# Tuning an antibody interface against a Pseudomonas DUF1987 protein

The target is a DUF1987 domain-containing protein from an unclassified Pseudomonas: MENFYIEATATSPEVDFRFDQNLLAMKGESYPENAAAFYAPIVQQLREYLGSREDAQITANIALAYFNSSSTKMLFSIFDALDQAAQMGNRVEVNWYHDEEDETIFEFGEELKADFTAIIFNDHAIAS

The starting binder is an antibody Fv: VH: EVQLVESGGGLVQPGGSLRLSCAASGFTLSDYAMHWVRQAPGQGLEWVAYIRLGESITSYADSVKGRFTISADTSKNTAYLQMNSLRAEDTAVYYCARDLLSYFKGAGFDHFGYWGQGTLVTVSS VL: DIQMTQSPSSLSASVGDRVTITCRASQSIIKALAWYQQKPGKAPKLLIYSASKLQSGVPSRFSGSRSGTDFTLTISSLQPEDFATYYCQQDGLESFIFTFGQGTKVEIK

This is the structural model for those sequences.
């Protein structure tokens, strides 16, 4: 399937899914005007890609400087898809990046880590 | 204490309109998601509409999309359901409900923690 | 839309019985499921949220569990006040669409 790209806006992240390299990335801030419309194609593409993989080594880099309440639902859906792919025999490594002073993003990462135990979750605190 | 009080129900002819109100107290409306849920006589629960005012999100069940509009007035701490083009199958008790927890306390899921006592809408000729 | 298949639609039980009610989601909803109790003429009451978390003030005889897309509400020892109708409810996550199961009426045997 073709690689999937969405350009960042002031209110929505860059999405860069390089399926041919098993490299997934999201970067920026997430408070889109219509979270359902923004995230629906992203989650659809991700589920299709992950469902077609066995014994792959998949890396996801998540660097969201901010995200709102509706975006947390989408992050749970994304992590669930990654976790299911890991349970199906893939090696799924997730790098979670946050400002070291942003305890809210760190704490949400800890919630994801606790709920999705098949993935390899790496926390990365970045100096501001 | 959280309280939700619905009003505005009544008898209306098919094709008519009603506006339901949900007066909220004990919390700030824009800090939470609000829902309308209905129950036809002898039937189960049906979710109708959703608003998260602080994030400018609304959504609707397919059965009411295009006919119903959820809104809120922060100065009155009140949510509304504008119901147009009413049909006999819209006959139900209408509840408003608030989400239970904030984003980081409930894993970001919308579950109906607080309910009003409902207001009856009867659509009959 | 995500469909919730709730079973059974009704059951008869005696005080002291162990009662189980199930909901199956048509696709993954993670743990985004709640259970509600409704008595005639009253608004629903939240029992369980996030699949397994007990709401404040709800007796510990109520519990919830998840296995994949299958969710279970258990009443370990049925009490007279537990005769009611029970509903599951899902959060559609990215869709912002919410649905209930069709309900399970628990009646005295």
């Amino acid at each position: 399937m073709e690689n999937f790209y969405i350009e960042a806006t002031a209110t929505s992240p860059e999405v860069d899914f390089r399926f041919d390299q098993n490299l997934l990335a999201m970067k920026g801030e997430s408070y889109p005007e219509n979270a359902a419309a923004f995230y629906a194609p992203i989650v659809q593409q991700l589920r299709e890609y992950l469902g077609s993989r066995e014994d792959a080594q998949i890396t996801a880099n998540i660097a969201l400087a901010y995200f709102n309440s509706s975006s947390t639902k989408m992050l749970f859906s994304i992590f669930d898809a990654l976790d299911q792919a890991a349970q199906m025999g893939n090696r799924v490594e997730v790098n979670w990046y946050h400002d070291e002073e942003d305890e809210t993003i760190f704490e949400f990462g800890e919630e994801l880590k606790a709920d999705f135990t098949a993935i390899i979750f790496n926390d990365h605190a970045i100096a501001s | 204490e959280v309280q939700l009080v619905e009003s505005g129900g009544g008898l209306v002819q098919p094709g008519g309109s009603l506006r339901l109100s949900c007066a909220a107290s004990g919390f700030t409306l824009s800090d939470y998601a609000m829902h309308w849920v209905r129950q036809a006589p002898g039937q189960g629960l049906e979710w109708v509409a959703y608003i998260r005012l602080g994030e400018s999100i609304t959504s609707y069940a397919d059965s009411v999309k295009g006919r119903f509009t959820i809104s809120a007035d922060t100065s009155k701490n009140t949510a509304y359901l504008q119901m147009n083009s009413l049909r006999a199958e819209d006959t139900a008790v209408y509840y408003c409900a608030r989400d239970l927890l904030s984003y980081f306390k409930g894993a970001g899921f919308d579950h109906f923690g607080y309910w009003g006592q409902g207001t009856l809408v009867t659509v009959s000729s | 839309d995500i469909q919730m298949t709730q079973s059974p639609s009704s059951l008869s039980a005696s005080v002291g019985d162990r009662v189980t009610i199930t909901c199956r989601a048509s696709q993954s909803i993670i743990k985004a499921l709640a259970w509600y109790q409704q008595k005639p003429g009253k608004a629903p009451k939240l029992l369980i949220y996030s699949a397994s978390k007990l709401q404040s003030g709800v007796p510990s005889r109520f519990s919830g569990s998840r296995s994949g897309t299958d969710f279970t509400l258990t009443i370990s020892s049925l009490q007279p006040e537990d005769f009611a109708t029970y509903y599951c409810q899902q959060d559609g996550l990215e869709s912002f669409i919410f649905t209930f199961g069709q309900g399970t009426k628990v009646e005295i045997k």

The site is mostly helical, taking in target residues S69 to Q84 and T104 to D115, along with A36, V43, R47 and the loop residues Y66, N68 and F116. Binder residues always carry VH or VL here, and unprefixed residues belong to the target. Numbering runs sequentially along each chain.

All structures and binding effects below come from computation, with no laboratory measurement. Each round is compared with the reference, the best design so far.

## CDR-L3 at R47, and the middle of CDR-H3

Round 1 tries VL E94->H. The glutamate forms a salt bridge with R47, lies against M74 and hydrogen-bonds to S77. In predicted binding, the advantage goes to the reference. Histidine only grazes these residues, and VL D91 trades its salt bridge with K73 for a backbone hydrogen bond. A mostly neutral ring is probably a poor substitute for an acid facing arginine.

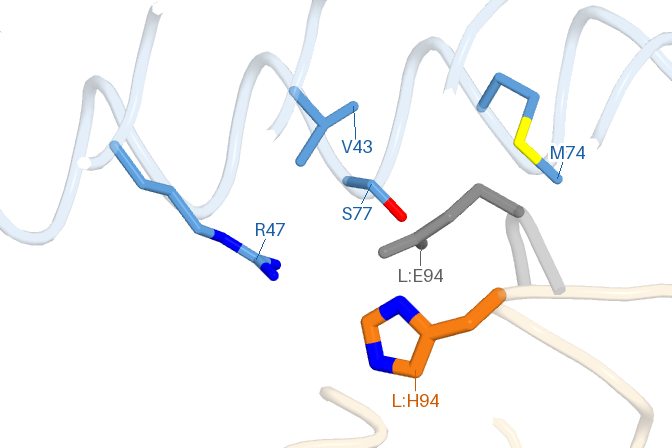
VL E94->H, with the old side chain gray, the new one orange, and target residues V43, R47, M74 and S77 blue. These views use one predicted model apiece and draw its polar contacts as dashes; the text goes by what most predictions agree on, which may be fewer bonds.

Round 2 makes VH K105->V, at a lysine with no lasting target contact. Versus the reference, the variant is predicted to bind about equally well, and the lysine stays. Valine finds no partner either, which may explain why losing the charge matters so little.

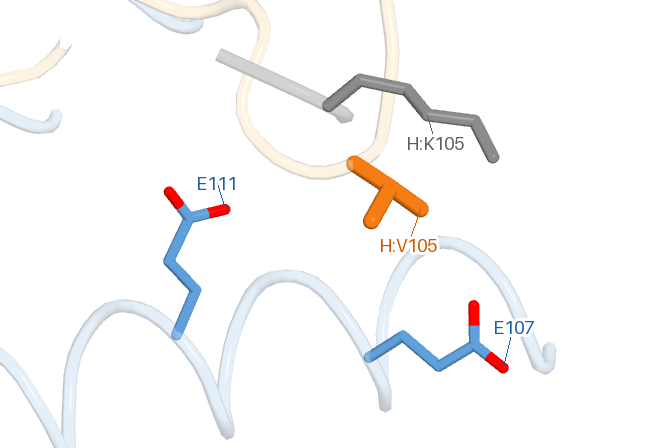
VH K105->V, shown with target residues E107 and E111.

## The light chain along the helix from K73 to Q84

Round 3 tests VL I30->L in CDR-L1, where isoleucine nestles against F76, D80 and F116. The edit leaves the Fv a weaker predicted binder and is dropped. Leucine keeps F76 and D80 but misses F116. VL S28 also loses its hydrogen bond to D80, although VH R52 gains one to S69. Since the two side chains are the same size, the position of the branch probably matters.

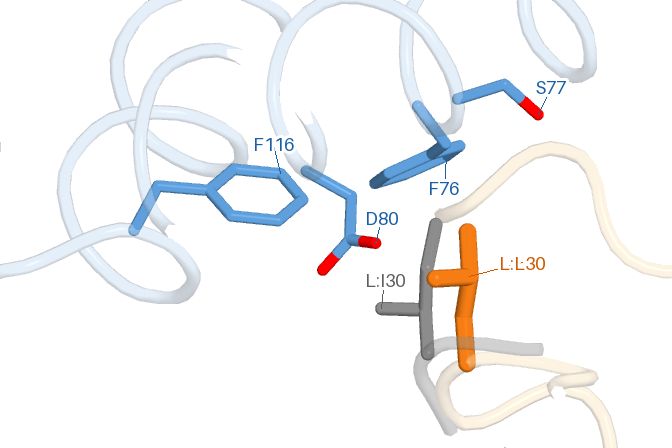
VL I30->L among target residues F76, S77, D80 and F116.

Round 4 introduces VL L93->E in CDR-L3, replacing a leucine that rests on K73. Assessed for binding to the target, the variant is predicted to bind far less strongly than the reference, so leucine stays. An acid near lysine might look attractive, but the variant cannot be placed reliably on the target, leaving no contacts to explain the result.

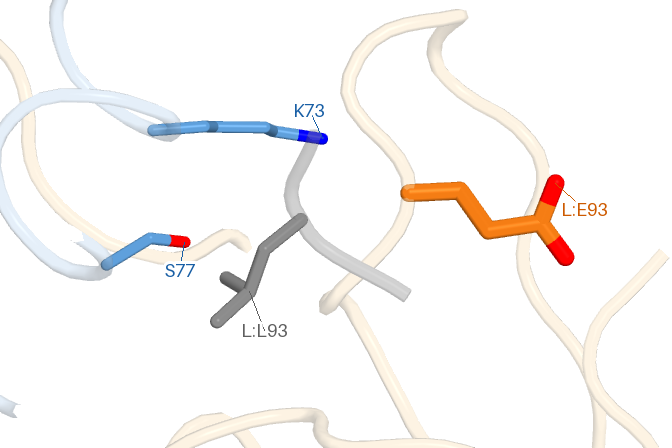
VL L93->E beside target residues K73 and S77.

Round 5 combines VL S28->R + VL I30->V. The serine hydrogen-bonds to D80 and Q84, while the isoleucine touches F76, D80 and F116. Under these edits, the modelled interface becomes stronger, and the variant is the new reference. Arginine forms a salt bridge with D80 and both hydrogen-bonds to Q84 and lies along it. Valine gives up F76 but holds D80 and F116. The added charge pair is a plausible cause, and valine preserves the beta branch that leucine lacked, but neither edit is tested alone.

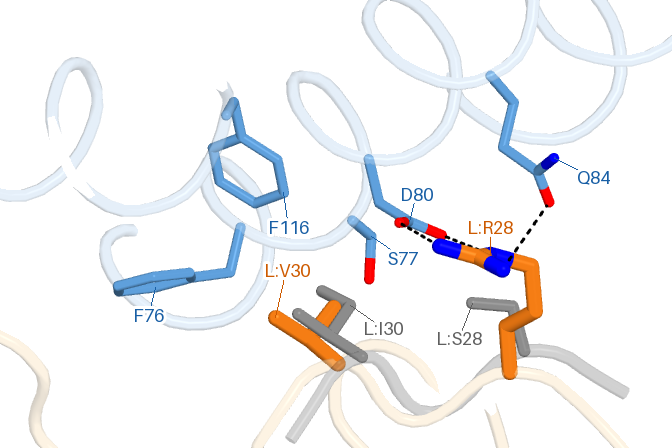
VL S28->R + VL I30->V with target residues F76, S77, D80, Q84 and F116.

## Around D115, S69 and F76

Round 6 pairs VH S56->N + VL K31->H. The serine, in CDR-H2, only brushes E33, whereas the CDR-L1 lysine forms salt bridges with E111 and D115. The model suggests that the pair leaves affinity lower than before, and neither edit is kept. Asparagine makes no stable contact. Histidine touches F76 and hydrogen-bonds to D115, but both salt bridges are gone. That loss is the likelier cause, though the heavy-chain edit may contribute.

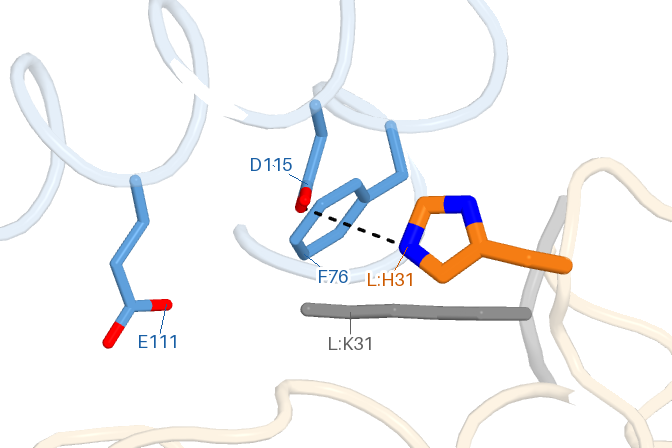
VL K31->H with target residues F76, E111 and D115.

Round 7 tries VH Y103->T in CDR-H3, where the tyrosine of the current reference only skims S69. Against that reference, the predicted binding advantage goes to the variant, which is carried forward. Threonine also skims S69, so the contact changes lie elsewhere. VH L101 now meets S69 and VH A107 meets F108, while VH F104 leaves T104 and VL F96 leaves A35. Removing a bulky, little-used ring may let the loop settle differently.

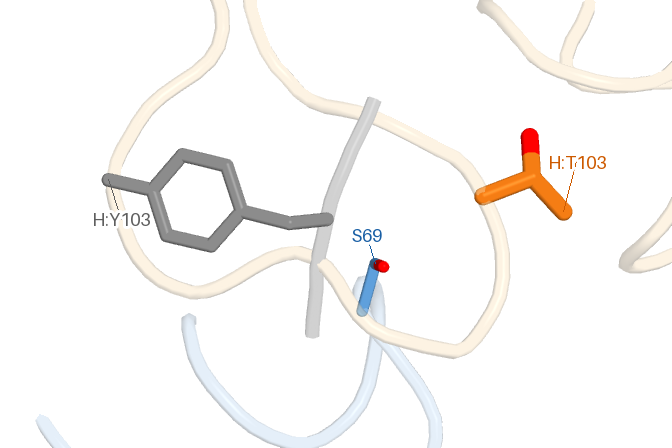
VH Y103->T near target residue S69, with the old binder superimposed on the new pose.

Round 8 makes VH F109->I, at a phenylalanine lying against F76. Versus the reference, the variant is computed to bind worse and is set aside. Isoleucine still reaches F76. VH R52 takes over from VH L101 against S69, and VH G108 gains a backbone hydrogen bond to K73. These contacts do not clearly explain the decline, though an aromatic ring may cover F76 better than a smaller, branched group.

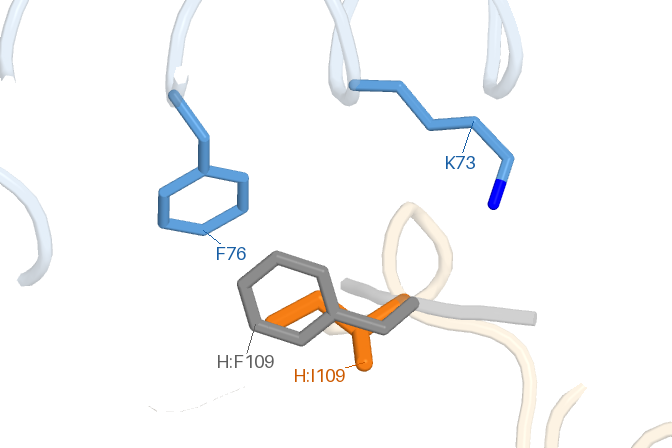
VH F109->I next to target residues K73 and F76.

## Light-chain contacts near M74 and D115

Round 9 tests VL K31->R + VL F96->Y. The lysine pairs with E111 and D115, and the CDR-L3 phenylalanine contacts A36, S70, K73 and M74. Together the edits leave the Fv a weaker binder in the prediction, so the reference stands. Arginine keeps both salt bridges, but tyrosine loses A36 and S70, and VH E55 no longer rests against S69. The added hydroxyl may fit poorly, although the bulkier arginine cannot be ruled out.

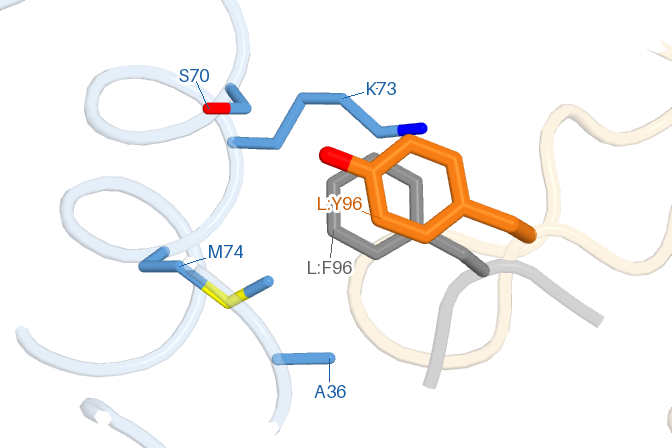
VL F96->Y among target residues A36, S70, K73 and M74.

Round 10 joins VH G106->A + VL E94->S. The glycine makes a backbone hydrogen bond to S69, and the glutamate engages R47, M74 and S77. When binding is computed, this variant holds the target far less strongly than the reference and is discarded. Alanine loses the bond to S69, and serine retains only M74. As in round 1, removing the acid opposite R47 probably hurts, and alanine may add to the cost by restricting the CDR-H3 backbone.

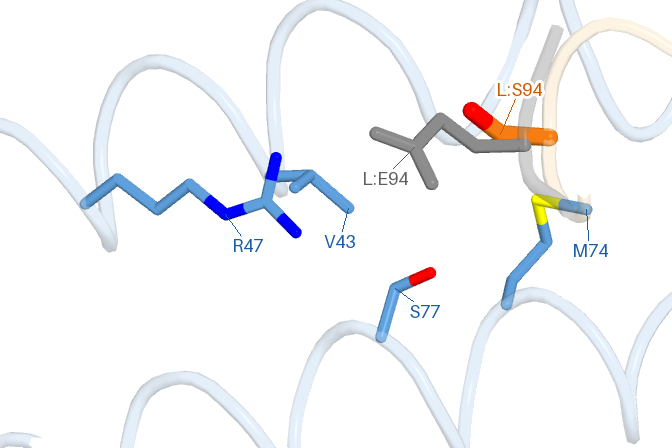
VL E94->S with target residues V43, R47, M74 and S77.

Round 11 applies VL K31->P alone, at the lysine that bridges to E111 and D115. Under this edit, the interface is expected to become weaker, and lysine is retained. Proline has no persistent target contact, and VH E55 again loses its packing against S69. The result supports a role for positive charge here, though proline could also distort the loop.

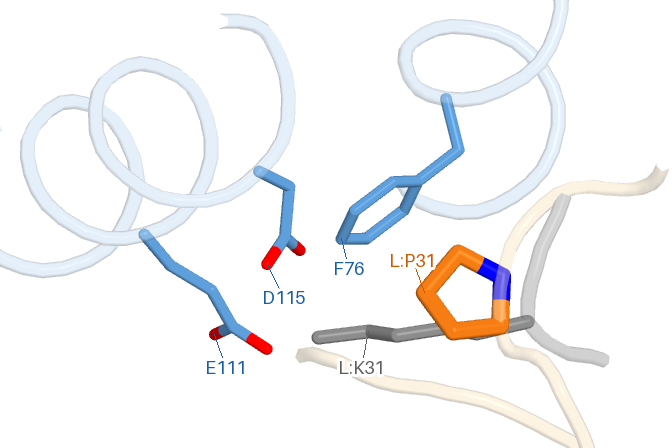
VL K31->P with target residues F76, E111 and D115.

## CDR-L3 around K73

Round 12 tries VL F96->D, replacing the ring that touches A36, S70, K73 and M74. The model suggests that affinity is higher than before, and this variant becomes the reference. Aspartate exchanges the ring's packing for a salt bridge with K73. Nearby, VL L93 gains contact with K73 and VL E94 packs against S77. VH R52 replaces VH L101 against S69, and VH E55 loses its hydrogen bonds to S70. Pairing with the lysine's charge, which neither phenylalanine nor tyrosine can do through a salt bridge, seems to outweigh the lost surface.

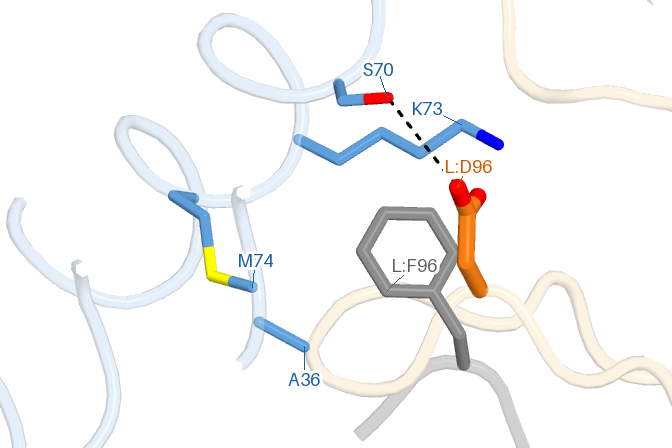
VL F96->D among target residues A36, S70, K73 and M74.

Round 13 makes VL F98->W, at a ring in only glancing contact with K73. Between variant and reference, the predicted binding advantage stays with the reference. Tryptophan engages K73 no better. VL L93 gains contact with S77, but VH D110 loses its salt bridge with K73 and VH E55 its packing against S69. The larger ring may disturb the acids arranged around the lysine.

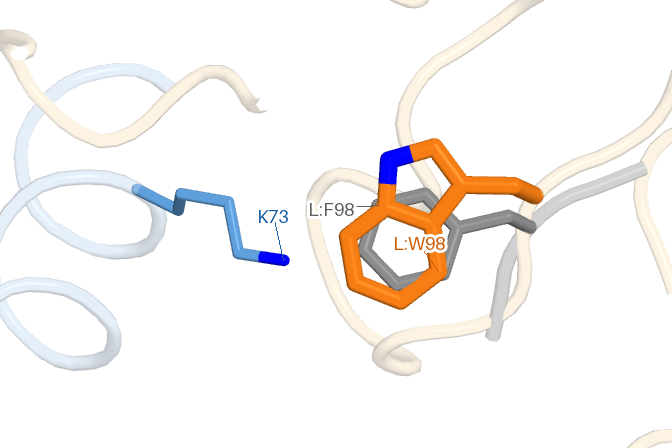
VL F98->W near target residue K73.

Round 14 revisits VL L93->E on the current reference, where the leucine again lies against K73. Versus that reference, the variant is predicted to bind far worse and is rejected. Glutamate only grazes K73 and M74, forming no salt bridge, and VH R52 loses its packing against S69. Leucine probably covers the hydrocarbon stem of the lysine, whose charged tip already has acidic partners. An unpaired charge in its place would be costly, which fits round 4 too.

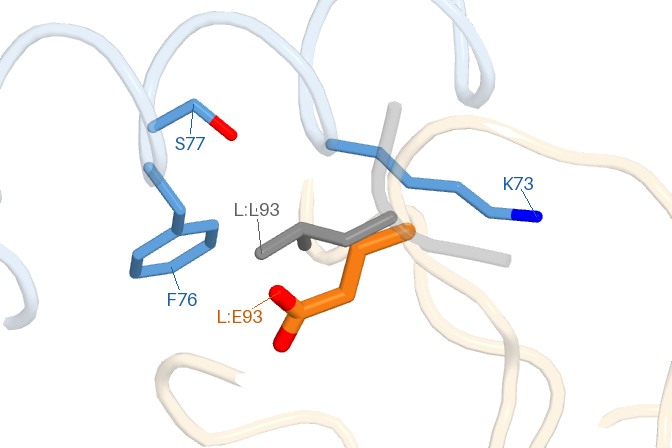
VL L93->E with target residues K73, F76 and S77.

Round 15 tests VL G92->D, at a glycine that scarcely reaches K73. The edit leaves the Fv about as good a binder in the model, and the reference is unchanged. The aspartate finds no steady partner on the target, so its charge apparently adds little.

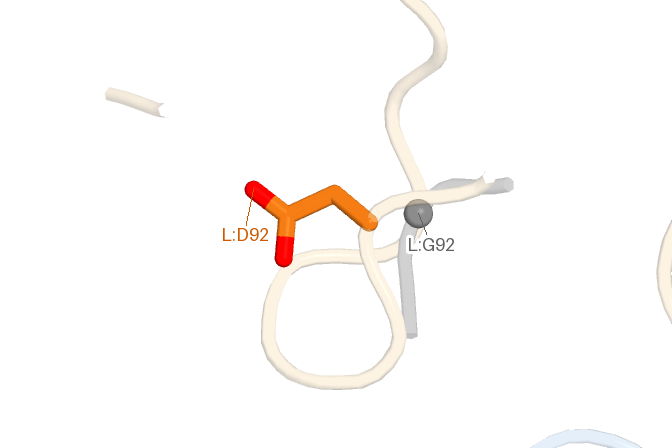
VL G92->D, with no target residue near enough to be drawn.

## The assembled interface

The best design is the reference from round 12, carrying VH Y103->T + VL S28->R + VL I30->V + VL F96->D. It is predicted to bind far better than the starting Fv, and its interface is modelled with confidence.

Its sequence is: VH: EVQLVESGGGLVQPGGSLRLSCAASGFTLSDYAMHWVRQAPGQGLEWVAYIRLGESITSYADSVKGRFTISADTSKNTAYLQMNSLRAEDTAVYYCARDLLSTFKGAGFDHFGYWGQGTLVTVSS VL: DIQMTQSPSSLSASVGDRVTITCRASQRIVKALAWYQQKPGKAPKLLIYSASKLQSGVPSRFSGSRSGTDFTLTISSLQPEDFATYYCQQDGLESDIFTFGQGTKVEIK

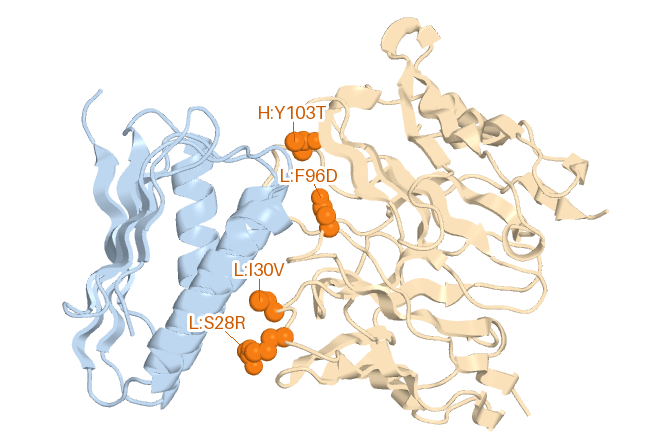
The whole final complex, with the target pale blue, the binder pale orange and the side chains that differ from the start as orange spheres.

The predictions favor charges placed directly opposite their target partners. That means acids at VL 91, VL 96 and VH 110 around K73, glutamate at VL 94 facing R47, and lysine at VL 31 facing D115. Arginine at VL 28, facing D80, is favored together with valine at VL 30.

Between these charges, they favor a beta-branched side chain at VL 30 reaching F116, leucine at VL 93 against K73, and phenylalanine at VH 109 against F76. Near S69, which VH R52 and VH E55 hold through hydrogen bonds, threonine is preferred to tyrosine at VH 103.

They argue against removing the charge at VL 31 or VL 94, putting leucine at VL 30, or enlarging the ring at VL 98. Closeness to K73 is not enough to justify an acid: one is predicted to help at VL 96, where it forms a salt bridge, to do little at VL 92, and to cost a great deal at VL 93.